Recognition of PTS cellobiose transporter subunit IIA by a nanobody

The target is subunit IIA of a bacterial PTS cellobiose transporter: MAYTLHLEQVSFEIILHAGNARSSAMEALQHVKNNEYDSGNQKIQEAEAELLQAHQAQNRLLQKEAQGEGLSPNLLLIHAQDHLMTSMTVKDVAKEMIHLYQELRSGKQK

The starting binder is a nanobody (VHH): EVQLVESGGRLVRTGGSLRLSCAASGLTSGAIKASWFRQAPGKEREVVADIYPVFSFKWHADFVKGRFTISRDNAKNTVYLQMNSLKPEDTAVYYCARLIRRRLSLPLHWGQGTQVTVSS

The two are predicted to dock like this:
């Protein structure tokens, strides 16, 4: 039915953007390993923009539930939610690792 | 089971400020996201702001951006909504909600709501 197709389309949208965010966060780490901090920060900004897109897709479903259109989550939506959470985790960890690389390299001069 | 209690809603003048609170109790493990929604008379309930308690991500709807700020105190299991520069169109019942992961479900839990009225 039409609601099931919408749920599936939103779930794939979440997975797509979450995956892009995770890839960009990992690319940021590669840049920082090579002392390319501007490129690394740009990749983190890209990851954050992708997470915003995934979050907005999730909110479209929550808005419908708030309007009385009950949700029946399926395994695909639960899988999509897991992708979103793991990608947020990877992005946050990547940011902390960039900070760690900066501290370690600053400490070499002290 | 999760129980959510909103507080802080009252009558304020246009341009005023107000802080809403949402305290959660019960089984809150698996919490993903906390949200504020609002429902004005004759309107549909709409999302105002979101926060992920574990992550740095916050989001605010465009119609409140710059005026409202969502925040949390994880030690108190409480989420806040600071509302500044209030306008008459902000008059609504404000609800907090929590999206929680259970094994194979994503229940959305709601509080009872708190009334905010903004007068001219």
């Amino acid at each position: 039915m039409a609601y099931t197709l919408h749920l599936e389309q939103v779930s794939f949208e979440i997975i797509l953007h979450a995956g892009n965010a995770r890839s960009s966060a990992m690319e940021a780490l590669q840049h920082v390993k090579n002392n390319e901090y501007d490129s690394g920060n740009q990749k983190i900004q890209e990851a954050e923009a992708e997470l915003l897109q995934a979050h907005q897709a999730q909110n479209r479903l929550l808005q419908k539930e708030a309007q009385g259109e009950g949700l029946s989550p399926n395994l695909l939506l639960i899988h999509a939610q897991d992708h979103l959470m793991t990608s947020m985790t990877v992005k946050d960890v990547a940011k902390e690792m960039i900070h760690l690389y900066q501290e370690l390299r600053s400490g070499k001069q002290k | 089971e999760v129980q959510l209690v909103e507080s802080g809603g009252r009558l304020v003048r246009t341009g005023g400020s107000l802080r809403l609170s949402c305290a959660a109790s019960g089984l809150t493990s698996g919490a993903i996201k906390a949200s504020w929604f609002r429902q004005a008379p004759g309107k549909e309930r709409e999302v105002v702001a979101d926060i992920y308690p574990v992550f740095s991500f916050k989001w605010h709807a465009d119609f409140v951006k710059g005026r409202f700020t969502i925040s949390r105190d994880n030690a108190k299991n409480t989420v806040y909504l600071q509302m500044n520069s209030l306008k008459p169109e902000d008059t609504a019942v404000y609800y907090c909600a929590r999206l929680i992961r259970r094994r194979l479900s994503l229940p959305l839990h709601w509080g009872q709501g708190t009334q905010v009225t903004v007068s001219s």

Residues are numbered sequentially along each chain, not by an antibody convention. The structures are computed, and every effect on binding described here comes from calculation rather than experiment.

The site is a largely helical surface of the target. In the starting complex, the binder's CDR2 loop sets Y52, F55, F57 and W59 against a patch formed by target L52, H55, M85, M88 and T89, while binder S56 hydrogen-bonds to target K91 and D92. From CDR3, R101 forms a salt bridge with target D82, and L99, L106 and L108 cover a region that includes target L62, P73, L77 and I78. CDR1 reaches target residues including Q58, N59 and M85, and the framework meets target Q63, A66 and Q67. Each mutant is made from, and compared with, the best binder so far, called the incumbent.

The Y52H mutant ranks lower than the starting design and is set aside. This CDR2 tyrosine hydrogen-bonds to target H55 and Q58 and lies against H55, M85 and M88. Histidine is also aromatic and polar, but it is shorter and probably cannot serve both sets of partners at once. The mutant has no reliably modelled pose, so its own contacts are unknown.

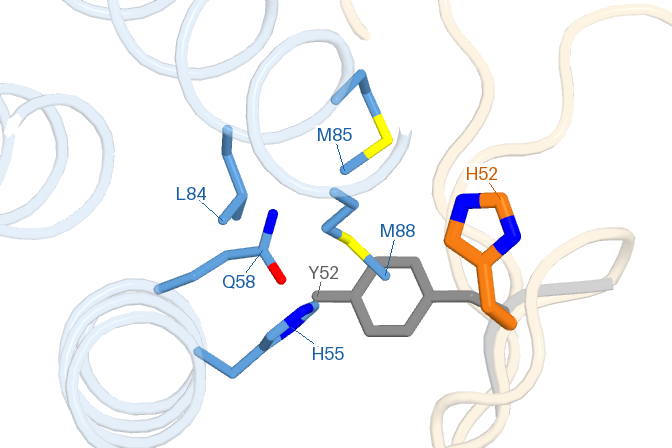
Y52H is shown with the old side chain in gray, the new one in orange, and target H55, Q58, L84, M85 and M88 in blue. In every panel, a dashed line is a polar contact in that particular model; some don't hold up in repeat predictions, and the text doesn't count them.

F57D, also in CDR2, is predicted to destabilize the complex severely. The phenylalanine rests on target L52, H55 and M88, whereas the aspartate mutant cannot be placed with confidence. A small carboxylate offers little surface to leucine and methionine and is costly to strip of water, which may account for the loss.

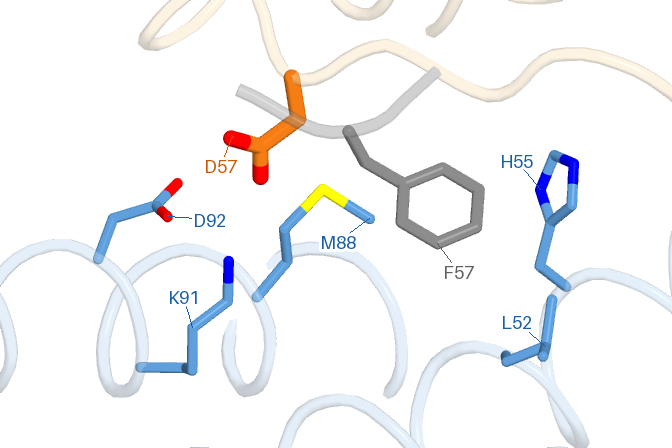
F57D is shown beside target L52, H55, M88, K91 and D92.

With S56A/S105Y, the modelled interface deteriorates. Alanine lacks the hydroxyl that suits binder S56 to hydrogen bonding with target K91 and D92. In CDR3, S105 only grazes target I78, and tyrosine adds considerable bulk there. The new pose is uncertain, and either replacement could be responsible.

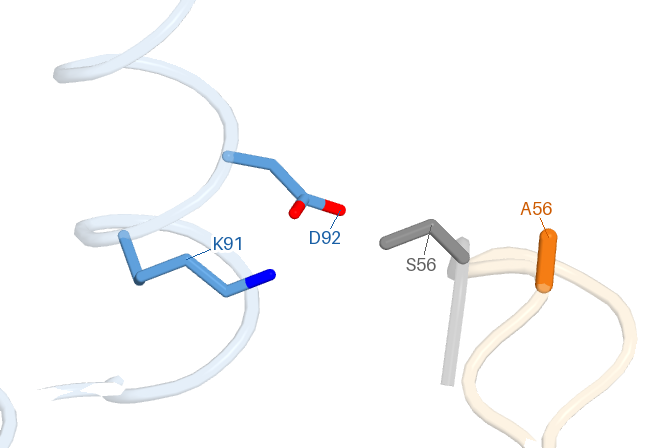
S56A is shown with target K91 and D92.

Y52R ranks far lower than the incumbent. A flexible, charged chain replaces the ring that lay against target H55, M85 and M88, and no dependable pose results. Arginine can donate hydrogen bonds, but that ability appears to be a poor substitute for the shape and neutrality of tyrosine.

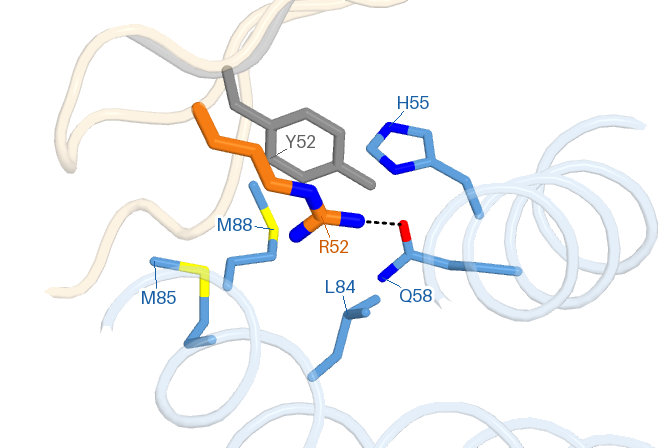
Y52R is shown among target H55, Q58, L84, M85 and M88.

The double replacement F55N/S56F is predicted to destabilize the complex greatly. In the incumbent, F55 covers target M85, M88 and T89, and its neighbour S56 faces the charged target pair K91 and D92. The mutant reverses this order of nonpolar and polar side chains. A mismatch is plausible at either position, but the bound arrangement is unresolved and the two effects cannot be separated.

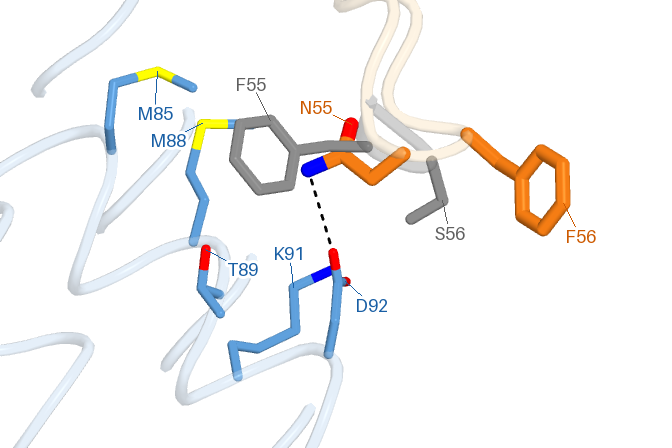
F55N/S56F is shown with target M85, M88, T89, K91 and D92.

F57N causes the modelled interface to deteriorate sharply. As with aspartate, the ring that met target L52, H55 and M88 is gone, and the binder finds no convincing placement. Because asparagine is neutral, charge alone is unlikely to explain the two results; loss of a large nonpolar surface fits both.

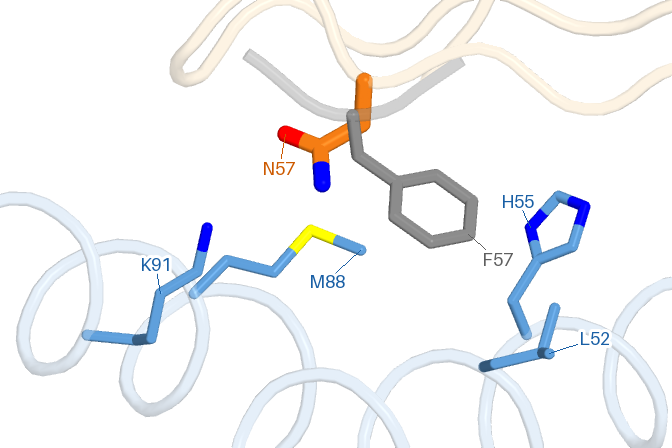
F57N is laid onto the earlier design's pose, beside target L52, H55, M88 and K91.

The Y52R/F55L mutant ranks far lower, leaving the starting design as the incumbent. Both original rings touch target M85 and M88, and the contacts of their replacements cannot be assigned. Since Y52R alone already carries a large penalty, this pair says little about leucine at binder position 55.

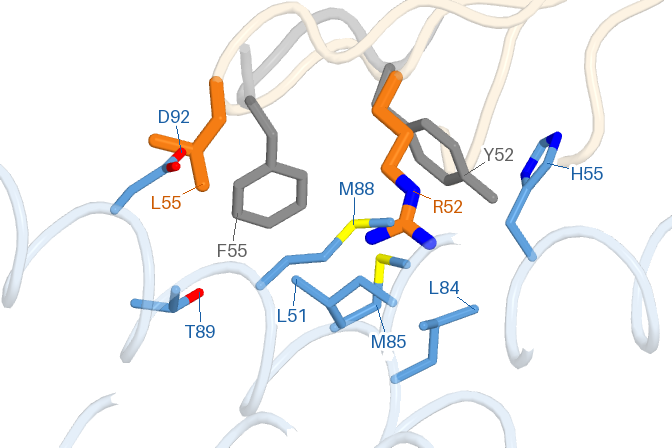
Y52R/F55L is laid onto the earlier design's pose, with target L51, H55, L84, M85, M88, T89 and D92.

F55S/R103G ranks higher and becomes the incumbent. Serine at binder position 55 gives up the phenylalanine's contacts with target M85 and T89, keeps M88 and adds a hydrogen bond to D92. In CDR3, R103 had no persistent partner, and the glycine only brushes target I78. Elsewhere, binder Y52 gains contact with target L84, and binder R101 with target I78. The new hydrogen bond may help, or glycine may let CDR3 settle more closely, but neither replacement is tested alone.

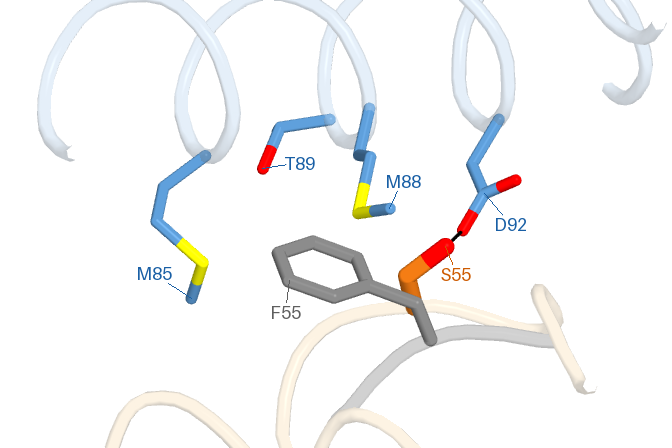
F55S is shown with target M85, M88, T89 and D92.

R101G/L108Q, made in CDR3 of this new incumbent, is predicted to destabilize the complex strongly. Binder R101 lay along target I78 and paired with D82, and glycine does neither. Binder L108 rested against target E65, whereas glutamine makes only glancing contact with L62 and E65. Target I78 also exchanges binder L106 for L104. Loss of the salt bridge is a likely contributor, although the looser fit at position 108 may matter as well.

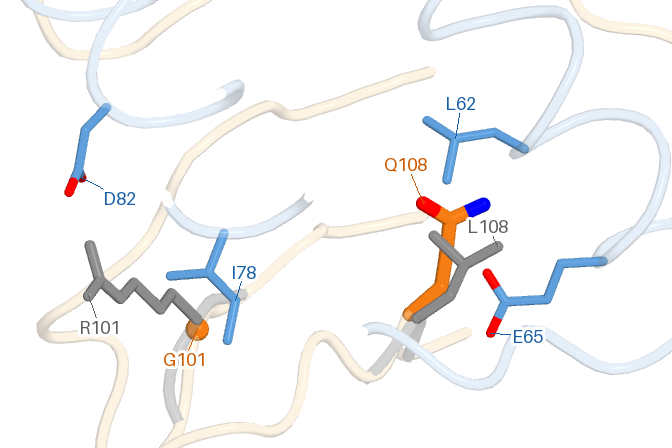
R101G/L108Q is shown with target L62, E65, I78 and D82.

With F57L, the modelled interface deteriorates markedly. The incumbent's phenylalanine spans target L51, L52, H55 and M88, but leucine retains only L52. Binder Y52 loses target L84 and binder S55 loses target M88, and new contacts from binder W59 to target L52 and binder L108 to target L62 do not compensate. Taken with the aspartate and asparagine mutants, this suggests that hydrophobicity is not enough: the position seems to need the breadth of an aromatic ring.

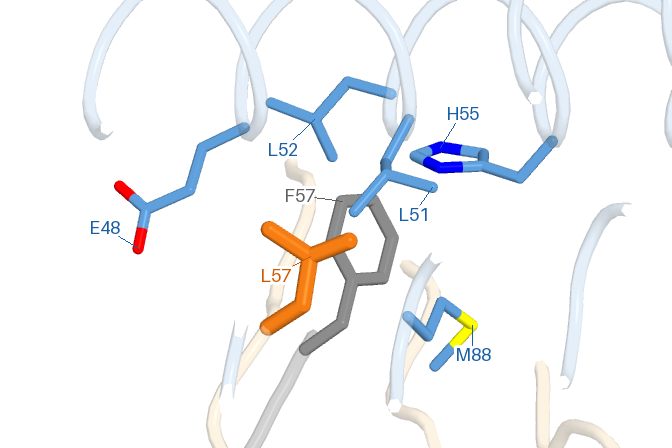
F57L is shown beside target E48, L51, L52, H55 and M88.

P107R is predicted to stabilize the complex and is carried forward. Neither proline nor arginine at this CDR3 position makes a lasting contact with the target, so the contacts do not explain the gain. Releasing proline's constraint on the backbone between binder L106 and L108 is one possibility.

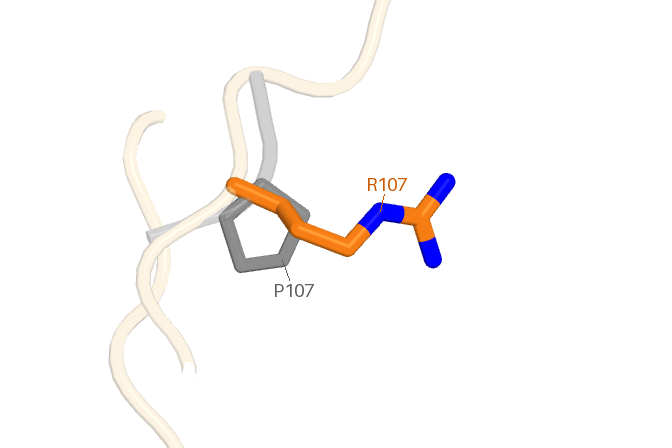
P107R is shown with no target residue near enough to be drawn.

With V54G/S55L in CDR2, the modelled interface improves, and both replacements join the incumbent. Binder V54 only skimmed target M85, T89 and D92, and glycine has no consistent contact. Leucine at position 55 trades the serine's hydrogen bond to target D92 for packing across M85, M88 and T89, the surface once covered by phenylalanine. Binder L108 gains a backbone hydrogen bond with target E65, while binder Y52 loses target L84. Leucine is a natural partner for methionines, and glycine may ease the turn of the loop, but the gain belongs to the pair.

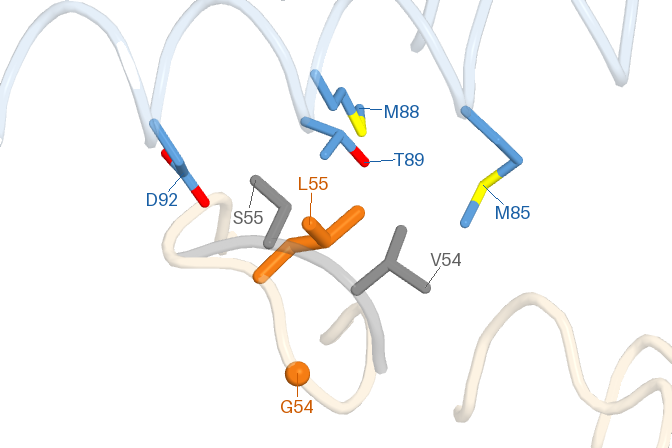
V54G/S55L is shown with target M85, M88, T89 and D92.

The R101H/L108R mutant ranks far lower than this incumbent. Histidine is shorter than arginine and mostly uncharged, so it is unlikely to preserve the salt bridge to target D82. At binder position 108, arginine replaces a leucine that lies against target L62 and E65. A nearby glutamate might seem to invite a positive charge, but no trustworthy pose emerges to support such a pairing or to apportion the loss.

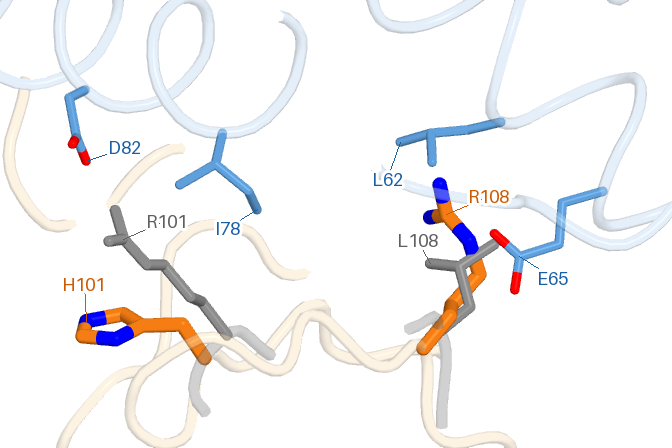
R101H/L108R is laid onto the earlier design's pose, with target L62, E65, I78 and D82.

Y52E/L106F is predicted to destabilize the complex by a wide margin. Glutamate removes the binder's ring from target H55, M85 and M88 and brings a charge to that largely nonpolar patch. In CDR3, L106 nestles among target L71, P73, L77, I78 and Q81, where a rigid phenylalanine might be crowded. Both explanations are tentative, since the replacements come together and the mutant's placement is uncertain.

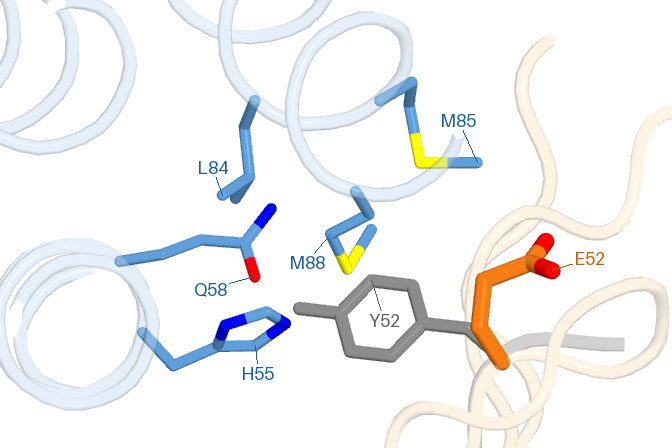
Y52E is shown among target H55, Q58, L84, M85 and M88.

On the single replacement Y52M, the modelled interface deteriorates greatly. Methionine could in principle suit target M85 and M88, but it has no ring and no hydroxyl to offer H55 and Q58, and no well-defined pose is found. Together with histidine and arginine, it suggests that this position depends on tyrosine's combination of a flat face and a polar tip at the proper distance.

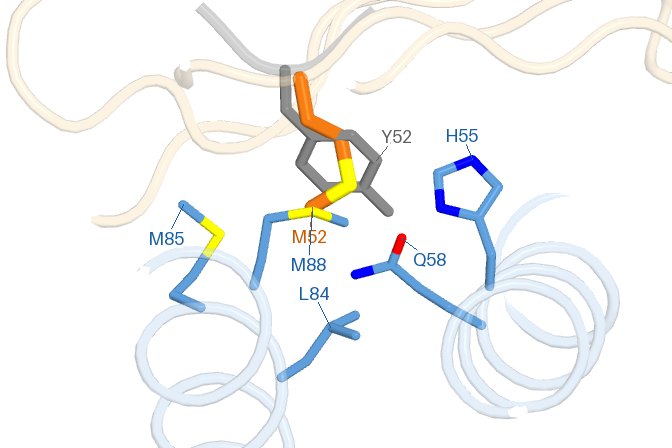
Y52M is shown with target H55, Q58, L84, M85 and M88.

I32L/L108D ranks far lower and is not retained. In CDR1, leucine touches target M85 just as isoleucine did. Aspartate at binder position 108, however, loses the packing against target L62 and E65 and the backbone hydrogen bond with E65. Binder L99 also parts from target L62, which binder F37 now meets, and binder L106 parts from target I78. These changes point toward the aspartate, perhaps repelled by target E65, although a contribution from I32L cannot be excluded.

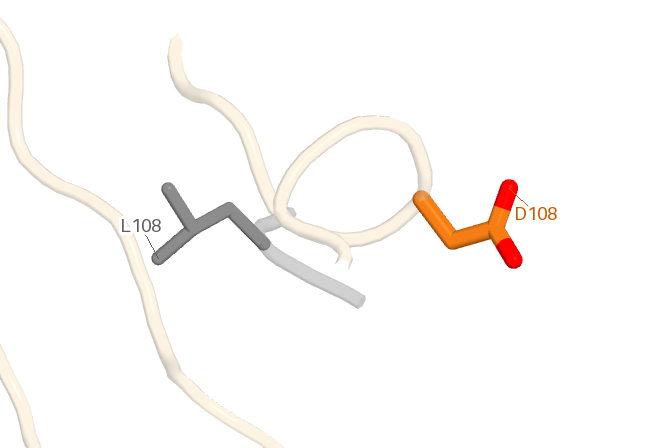
L108D is shown with the old binder laid onto the new pose and no target residue close enough to be drawn.

The best design overall is the incumbent that emerges from F55S/R103G, P107R and V54G/S55L. It differs from the start by V54G/F55L/R103G/P107R, ranks far higher, and has a confidently modelled interface.

Its sequence is: EVQLVESGGRLVRTGGSLRLSCAASGLTSGAIKASWFRQAPGKEREVVADIYPGLSFKWHADFVKGRFTISRDNAKNTVYLQMNSLKPEDTAVYYCARLIRRGLSLRLHWGQGTQVTVSS

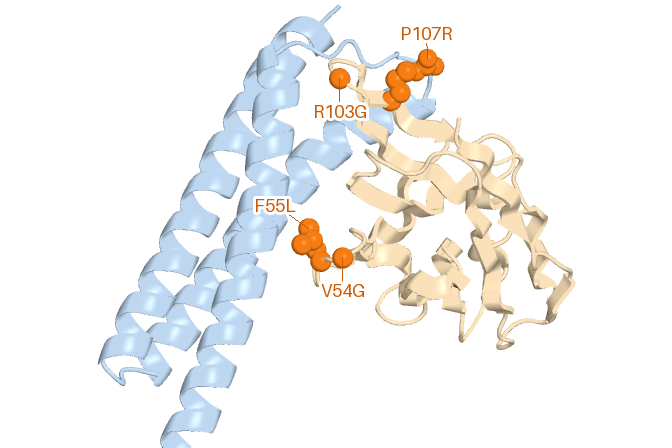
The whole final complex is shown with the target in pale blue, the binder in pale orange, and the side chains that differ from the start as orange spheres.

Against this target, the predictions favor an aromatic core in CDR2. Binder position 52 is best served by tyrosine, which hydrogen-bonds to target H55 and Q58 while covering M85 and M88, and position 57 by phenylalanine, spread across target L51, L52, H55 and M88. These are the firmest preferences, because single replacements establish them. Binder position 55 is more accommodating, with leucine beside a glycine at 54 the best combination seen. Serine at 56 supplies a small polar partner for target K91 and D92.

In CDR3, on the evidence of paired replacements, the predictions favor arginine at 101 opposite target D82, leucine at 106 in the patch around target L77 and I78, and leucine at 108 against target L62 and E65. Binder G103 and R107 accompany higher rankings with little or no contact, so the margins of the interface appear to offer room for change. The replacements to avoid are those that shrink or remove the rings at binder positions 52 and 57, give up the charge at 101, or put a polar or charged side chain at 108.